Nanobody variants against a Streptomycetaceae DUF3846 protein

The site on this DUF3846 domain-containing protein from Streptomycetaceae poses a mixed chemical problem. Helices and neighboring strands present leucine, valine, alanine and methionine side chains, bordered by acidic residues and a lysine. A binder has to cover the nonpolar surface without stranding those charges away from water. The structures and binding effects described here are all computed, and only experiments could confirm them.

Target sequence: MTITPSALLITPEADVVPVDLPVGSGDRLTVMYAVIRCRSVDVVALTDRLDMWLDDEGLYTQPVNLVATALARRFGRTYQAYHGPVLLTGGADEEGETVPLSKDKVLALLASLMDL

Starting nanobody (VHH) sequence: QVQLVESGGGLVQAGGSLRLSCAASGSALSRFLAGWYRQAPGKQRELVAVITYTQASFYADSVEGRSTISSDNAKNTVYLQLSSLKPEDTAVYYCNAFVLTPGEVGEWELYWGQGTQVTVSS

Structure prediction before any mutation:
């Protein structure tokens, strides 16, 4: 059985951690709070198929995430630093639900991270 | 500072196997994100496999099922086992690693090895 993670967590300590997100939006949000270690999330759409989730209050309470900031700059987000643990997922479907990362997207993200 | 030294390349018959090693020397490593790339003549360098510090592994489709990436964190060494080798696997194989610099949070340094040639004859 091949397991492909549905999301990738990047920490301020530069750990890259595969994460499996549940399908249901409430359960998914609970996992996001746990892995990002926050009480409220914000989302940055890097593309229409790639979202970056982070602590809504992270600017004030969390260290800069240099890896996530560098990655976001590759998608044109050049005026902001991003803070705290960051969770990468696919974009939203037609119903607004988070789409999991595909295997090809995970490999492309890892390749991009290994070339920063 | 850290140096990455690849080994294990060579000439092998189609259907054979090789184990490539990438040893980190010159400093103690505490965390790394490591990968193997390859570049055939006249082609772009391509990702082969990635392993995370926590031992999660990821593979390109071209080698999935025929390769295993692993690490021995106590020895600061990353391995790539290649099997069922084909002439199309002929390339220079490079390891790379992001290594967390001791004493600074969020500071990564990217290191590349010099490469090891793998040649698969038919």
């Amino acid at each position: 059985m091949t397991i492909t993670p549905s999301a990738l967590l990047i920490t301020p300590e530069a750990d890259v951690v595969p994460v499996d997100l549940p399908v249901g939006s409430g359960d998914r949000l609970t996992v996001m709070y746990a892995v990002i270690r926050c009480r409220s999330v914000d989302v940055v759409a890097l593309t229409d198929r790639l979202d970056m989730w982070l602590d809504d209050e992270g600017l004030y309470t969390q260290p800069v995430n240099l890896v996530a900031t560098a990655l976001a700059r590759r998608f044109g987000r050049t005026y902001q630093a991003y803070h705290g643990p960051v969770l990468l997922t696919g974009g939203a479907d037609e119903e607004g639900e988070t789409v999991p990362l595909s295997k090809d997207k995970v490999l492309a993200l890892l390749a991009s991270l290994m070339d920063l | 500072q850290v140096q990455l030294v690849e080994s294990g390349g060579g000439l092998v018959q189609a259907g054979g196997s090789l184990r490539l090693s990438c040893a980190a020397s010159g400093s103690a490593l505490s965390r790394f994100l490591a990968g193997w790339y390859r570049q055939a003549p006249g082609k772009q360098r391509e990702l082969v496999a990635v392993i995370t510090y926590t031992q999660a592994s990821f593979y390109a489709d071209s080698v999935e099922g025929r390769s295993t990436i692993s690490s021995d964190n106590a020895k600061n060494t990353v391995y790539l086992q290649l099997s069922s080798l084909k002439p199309e696997d002929t390339a220079v194989y490079y390891c790379n690693a992001f290594v967390l610099t001791p004493g600074e949070v969020g500071e990564w340094e990217l290191y590349w090895g010099q490469g090891t040639q793998v040649t698969v004859s038919s």

Numbering is sequential along each chain rather than by an antibody scheme. Replacements are always in the binder, and each variant is compared with the parent, the best design up to that point.

In the starting model, binder Phe58 in CDR2 lies against target Pro5, Pro18, Val106 and Leu110, while binder Leu33 in CDR1 covers target Val16 and Met114. Salt bridges join binder Arg31 to target Asp15, and framework residues Asp61 and Glu64 to target Lys103.

Variant 1. Arg31Ile/Ala56Ile/Trp108Val appears to impair predicted binding to the target. In the parent, Arg31 pairs with target Asp15, Ala56 in CDR2 rests on target Pro18, and Trp108 in CDR3 meets target Val67. The variant has no reliable bound model. Losing the salt bridge, crowding the proline or shrinking the tryptophan could each contribute.

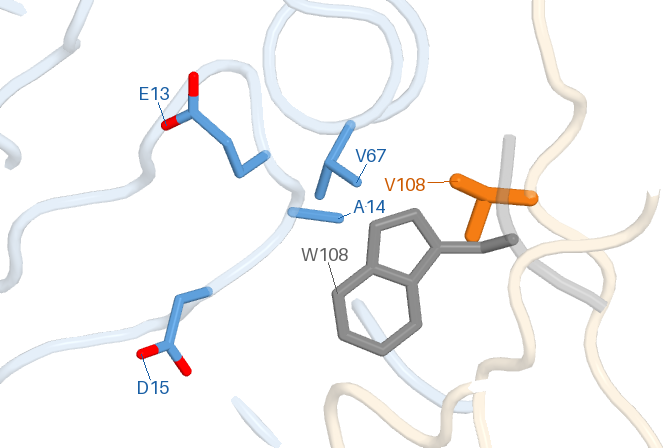
Trp108Val near target Glu13, Ala14, Asp15 and Val67, with the old side chain gray, the new one orange and target residues blue. Only one of the repeated predictions is pictured each time, with dashes for its possible hydrogen bonds; the discussion ignores those that don't recur across predictions.

Variant 2. In the Gly106Tyr variant, the modelled interaction with the target is greatly weakened. Binder Gly106 in CDR3 only grazes target Leu66, and with tyrosine there the complex cannot be placed with confidence. So little contact cannot explain the loss, which may reflect the loop's need for glycine's backbone freedom.

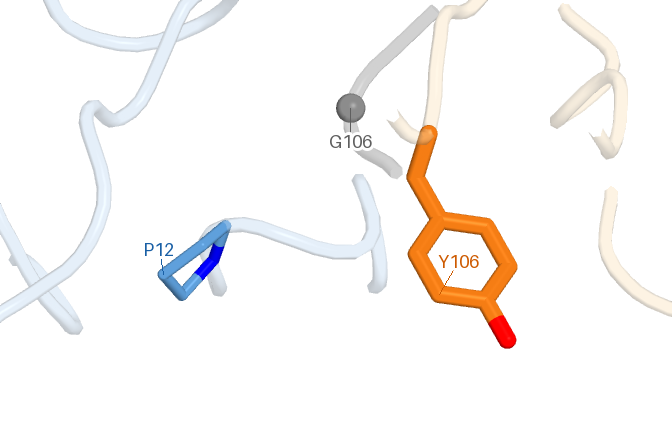
Gly106Tyr with target Pro12.

Variant 3. For Phe58Leu/Trp108Arg, predicted binding deteriorates sharply relative to the parent, and no dependable pose emerges. Leucine offers less surface than the ring that spans target Pro5, Pro18, Val106 and Leu110. Arginine puts a charge where tryptophan meets target Val67. Either could be costly.

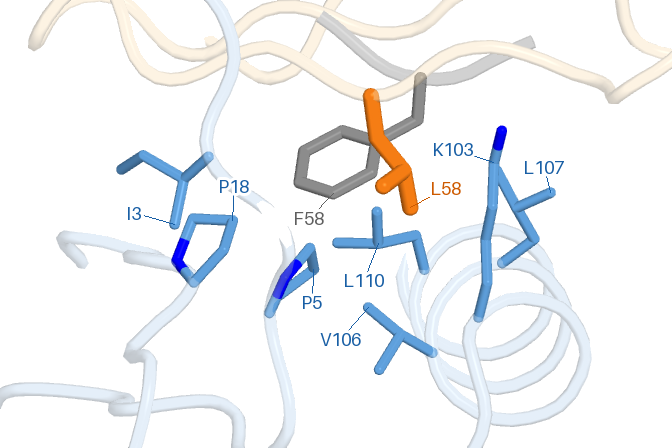
Phe58Leu among target Pro5, Pro18, Val106 and Leu110.

Variant 4. It would seem that Gly106Ser leaves predicted affinity lower. The glycine's faint touch on target Leu66 again gives way to an uncertain pose. Since even a small side chain is unfavorable, bulk alone is an unlikely explanation, and loop conformation is a plausible one.

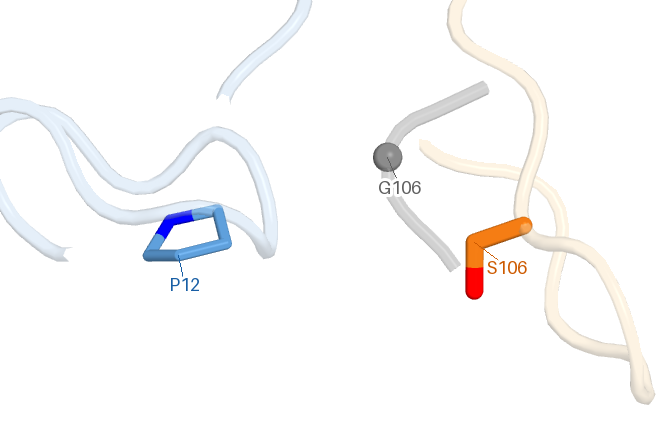
Gly106Ser near target Pro12, with the variant overlaid on the parent's pose.

Variant 5. With Phe98Ile/Leu110Ile in CDR3, the binder is expected to hold the target about as before. Binder Phe98 contacts target Leu113 and Met114, whereas Ile98 keeps only Met114. Binder position 110 moves from brushing that methionine to lying against target Asp115 and Leu116. The loss and gain may cancel, and the starting design remains the parent.

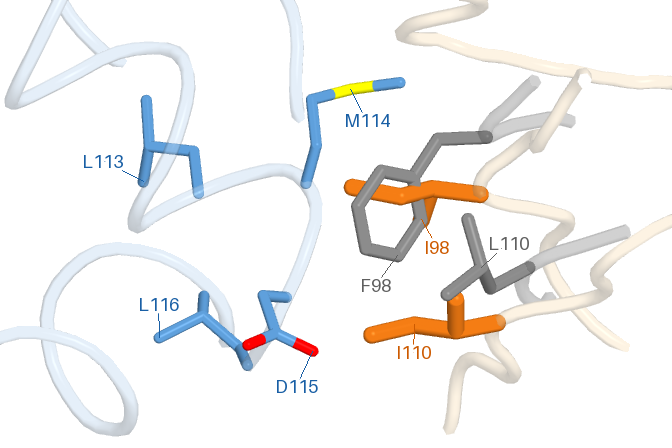
Phe98Ile/Leu110Ile beside target Leu113, Met114, Asp115 and Leu116.

Variant 6. For predicted binding, Leu110Ile alone is beneficial. Where the binder's leucine hardly reaches target Met114, isoleucine packs against it, perhaps because branching nearer the backbone fits better. Elsewhere, binder Tyr53 gains a hydrogen bond to target Asp15, and binder Leu100 meets target Ala14. The comparison suggests that Phe98Ile offsets this benefit in variant 5. This variant becomes the parent.

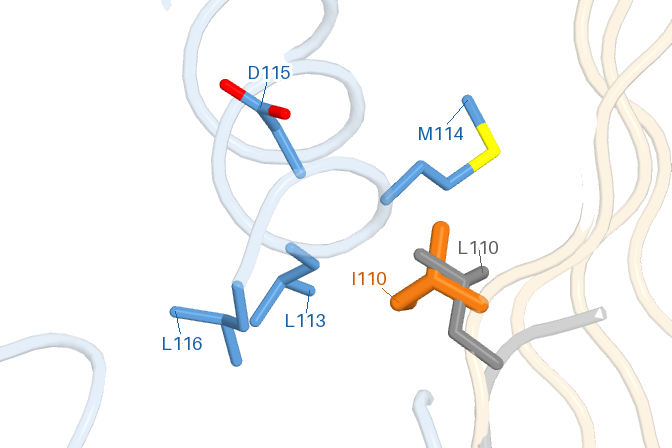
Leu110Ile beside target Leu113, Met114, Asp115 and Leu116.

Variant 7. Phe58Glu/Tyr59Ala/Asn96Leu appears to impair modelled binding severely, leaving no trustworthy pose. Glutamate brings a charge to the nonpolar patch under Phe58. Tyr59 in CDR2 bonds to target Lys103 through its backbone, which alanine could in principle preserve. Leucine cannot reproduce the hydrogen bond from Asn96 in CDR3 to the backbone of target Met114. Burying the charge is a likely penalty, though it is not isolated.

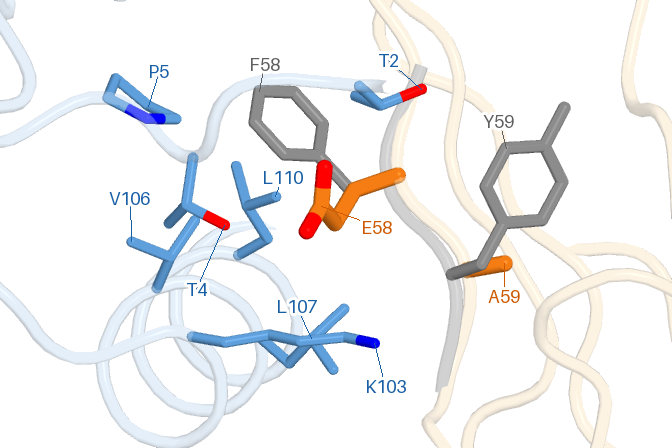
Phe58Glu/Tyr59Ala near target Pro5, Lys103, Val106 and Leu110, with the variant overlaid on the parent's pose.

Variant 8. In the Tyr53Lys/Trp108Val variant, the computed interaction is weakened. In CDR2, Lys53 trades tyrosine's hydrogen bond and packing with target Asp15 for a salt bridge. Trp108 in this parent covers target Leu66, Val67, Ala70 and Leu116, while valine just skims Leu66. The lost nonpolar cover may outweigh the new charge pair.

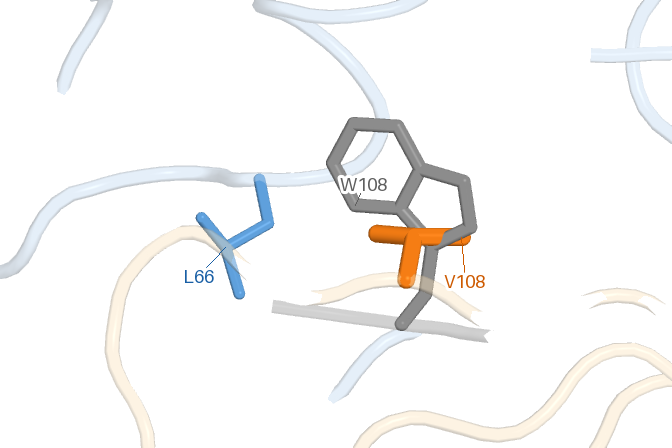
Trp108Val near target Leu66, with the parent overlaid on the variant's pose.

Variant 9. For Tyr53Arg/Ser57Ala, predicted binding improves on the parent. Arg53 replaces the tyrosine contacts with a salt bridge to target Asp15, and its guanidinium group is well suited to a carboxylate. Ala57, also in CDR2, gives up serine's marginal contact with target Thr2. Binder Phe32 also gains packing on target Ala14. The salt bridge is the more obvious explanation, but both replacements go forward together as the new parent.

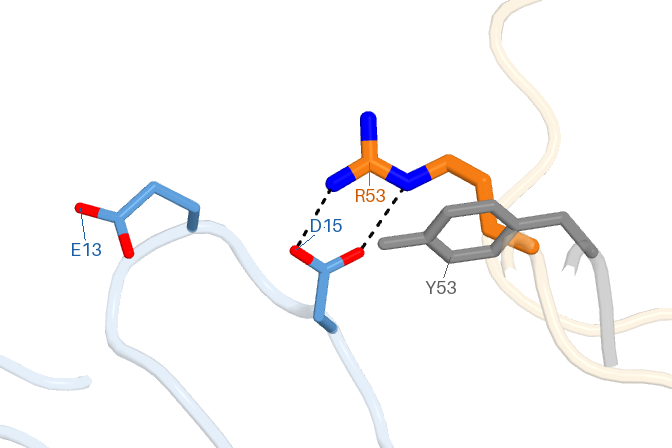
Tyr53Arg with target Glu13 and Asp15.

Variant 10. It would seem that Arg53Asn/Ala97Leu/Gly106Tyr leaves modelled affinity far lower. Asn53 exchanges the salt bridge for hydrogen bonds to target Asp15 and the backbone of target Ala14 and Val16. Binder position 97 in CDR3 makes no lasting contact either way. Tyr106 now packs on target Leu66, but binder Leu33 loses target Val16. The new contacts evidently do not compensate, and Gly106Tyr is a suspect given variant 2.

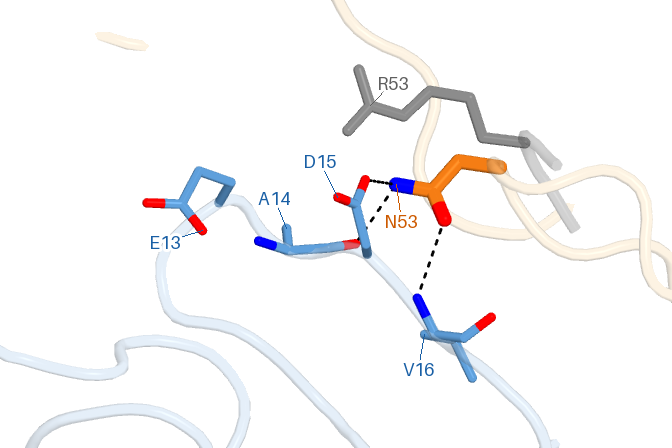
Arg53Asn with target Glu13, Ala14, Asp15 and Val16.

Variant 11. With Phe98Pro/Val99Arg/Thr101Asp, the binder is predicted to hold the target more tightly. Pro98 sits on target Met114, whereas this parent's phenylalanine touches target Leu113 and Leu116. Binder positions 99 and 101 have no persistent contact before or after. Binder Phe32 now reaches target Val67 and Leu113, so a reshaped CDR3 may let CDR1 settle closer. No single replacement can be credited, and all three pass into the parent.

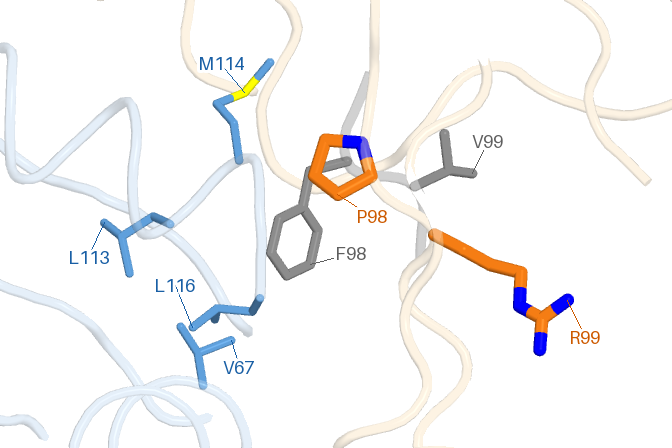
Phe98Pro/Val99Arg near target Val67, Leu113, Met114 and Leu116.

Variant 12. For computed binding, Trp108Ile is of little consequence. Tryptophan's contacts with target Val67 and Leu116 give way to isoleucine's with target Ala70 and Leu113. One nonpolar contact patch seems to substitute for another, so this parent does not require the indole ring. The parent is retained.

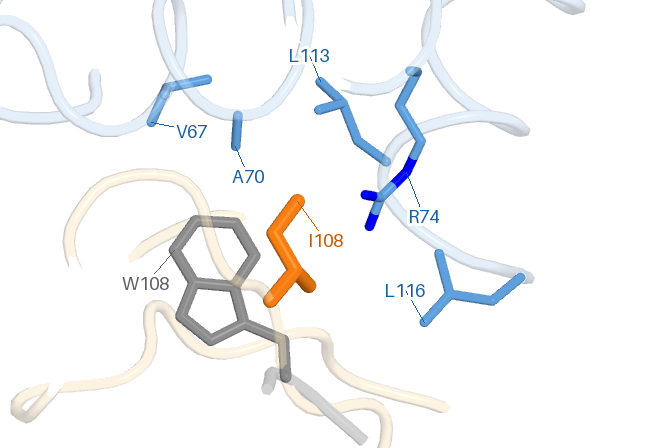
Trp108Ile among target Val67, Ala70, Leu113 and Leu116.

Variant 13. Val50Ile/Pro98Lys appears to have essentially no effect on predicted binding. Ile50 in CDR2 adds target Met114 to valine's contact with target Leu110. Lys98 keeps proline's contact with Met114, reaches target Leu116 and hydrogen bonds to the backbone of both. However, binder Phe32 loses target Ala14, Val16 and Val67, which may cancel the gains. Neither replacement is kept.

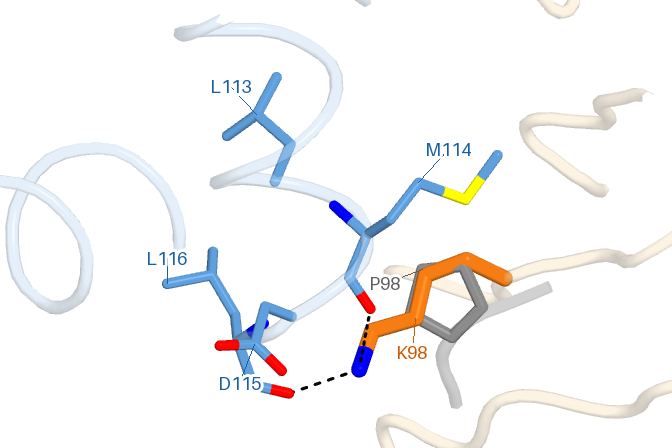
Pro98Lys beside target Leu113, Met114, Asp115 and Leu116.

Variant 14. In the Leu33Pro/Tyr59Ile variant, the predicted interaction is much weaker. Pro33 retains target Val16 and Met114 but loses leucine's contact with target Leu113. Ile59 makes a backbone hydrogen bond to target Lys103, which this parent's tyrosine only brushes. Next door to the proline, binder Phe32 loses target Ala14, Val16 and Val67. Proline may distort CDR1, although variant 13 sheds the same Phe32 contacts without a net penalty, so they are not the whole explanation.

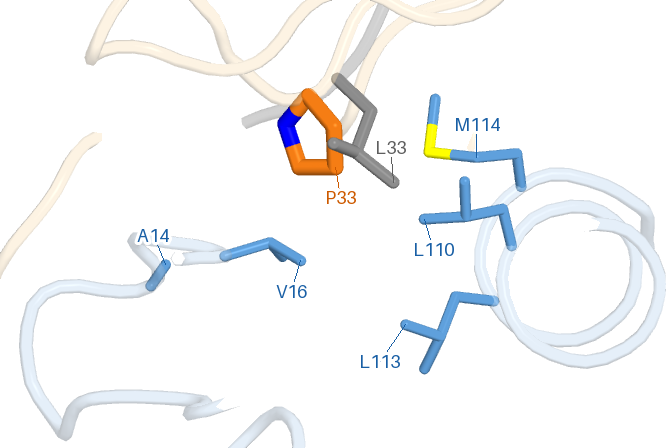
Leu33Pro among target Val16, Leu113 and Met114.

Variant 15. For Phe32Tyr/Val50Tyr/Thr52Arg, expected binding deteriorates drastically, with no credible bound model. In the parent, Phe32 touches target Ala14, Val16, Val67 and Leu113, Val50 meets target Leu110, and Thr52 in CDR2 meets target Val16. Each replacement adds size and a polar or charged group against nonpolar surface. Crowding and poor solvation are plausible causes, with no way to apportion them.

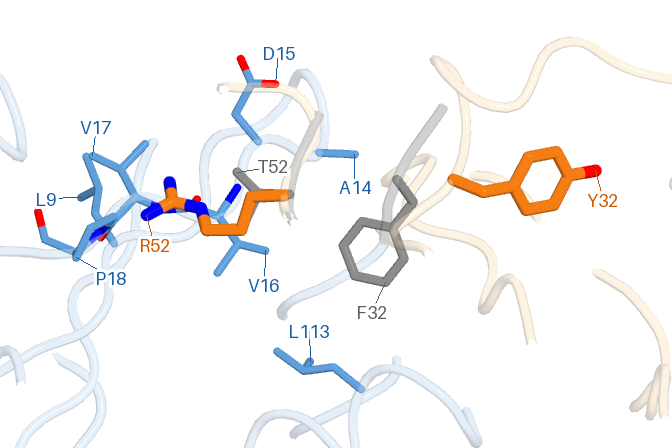
Phe32Tyr/Thr52Arg near target Ala14, Val16 and Leu113, with the variant overlaid on the parent's pose.

Variant 16. It would seem that Leu33Arg/Ile110Met leaves predicted affinity much lower, and the pose becomes uncertain. Arginine brings a charge to where Leu33 nestles among target Val16, Leu113 and Met114. Flexible methionine replaces the isoleucine lying against target Asp115. The charge seems the likelier problem, but it is not tested alone.

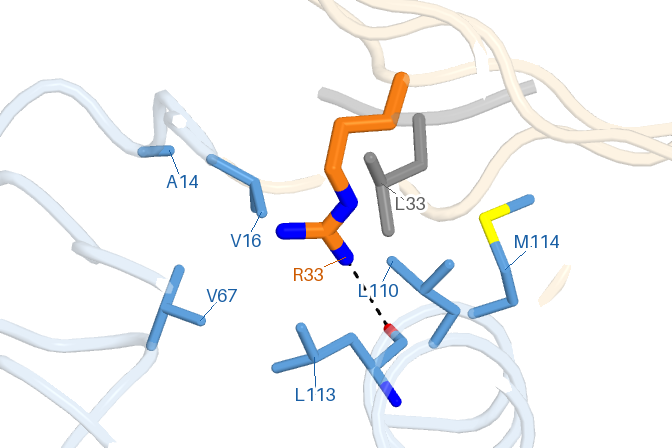
Leu33Arg among target Val16, Leu113 and Met114.

Variant 17. With Thr54Asp, the binder is computed to bind much as before. Thr54 in CDR2 lightly touches target Asp15 and Val16, and aspartate puts a like charge near Asp15. Water or the adjacent binder Arg53 may soften the repulsion. The parent stays unchanged.

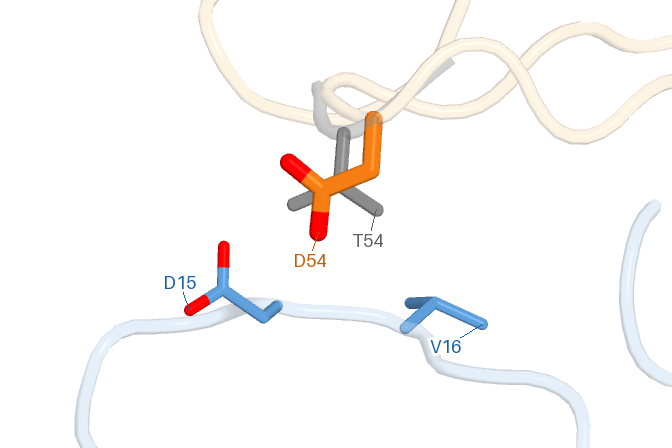
Thr54Asp near target Asp15 and Val16.

Variant 18. For modelled binding, Ser30Asn is beneficial. Neither side chain at this CDR1 position keeps contact with the target, so the effect is presumably indirect. In CDR3, Arg99 and Leu100 gain backbone-to-backbone hydrogen bonds with target Leu116, and Leu100 also packs against it. Meanwhile, binder Trp108 releases target Val67 and Leu116. The contacts do not show how asparagine brings this about. The replacement is kept.

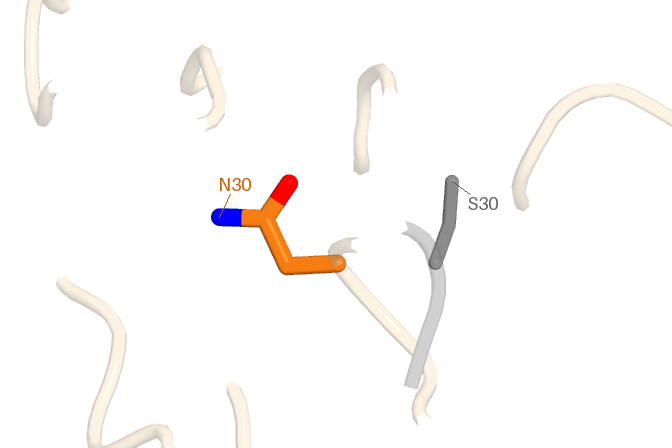
Ser30Asn, with no target residue close enough to be drawn.

Variant 18 is the best design overall, with a confidently modelled interface and predicted binding far better than the start. It carries Ser30Asn/Tyr53Arg/Ser57Ala/Phe98Pro/Val99Arg/Thr101Asp/Leu110Ile.

Final sequence: QVQLVESGGGLVQAGGSLRLSCAASGSALNRFLAGWYRQAPGKQRELVAVITRTQAAFYADSVEGRSTISSDNAKNTVYLQLSSLKPEDTAVYYCNAPRLDPGEVGEWEIYWGQGTQVTVSS

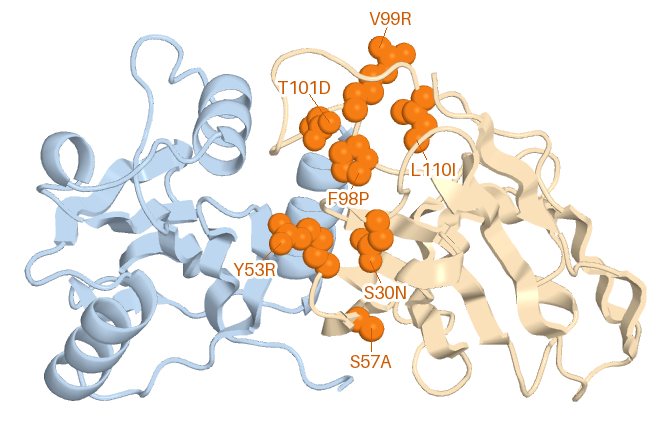
The final complex, with the target pale blue, the binder pale orange and side chains that differ from the start as orange spheres.

The predictions favor a binder that covers this target's nonpolar surface with well-fitted hydrophobic side chains. Binder Phe58 spans target Pro5, Leu8, Pro18, Val106 and Leu110. Binder Phe32 and Leu33 between them cover target Ala14, Val16, Val67, Leu113 and Met114, supported by a compact aliphatic residue at binder position 50. At the edges, the models favor binder Arg53 opposite target Asp15, and retain binder Asp61 and Glu64 opposite target Lys103.

In CDR3, the predictions favor Pro98 on target Met114 and backbone pairing of binder residues 99 and 100 with target Leu116. They also prefer glycine at binder position 106 and isoleucine over leucine at 110, while position 108 can accept isoleucine as well as tryptophan. They disfavor side chains at position 106 and, on evidence from combined replacements only, charge at binder positions 33 or 58, proline at 33, valine at 108, and larger polar groups at 32, 50 and 52.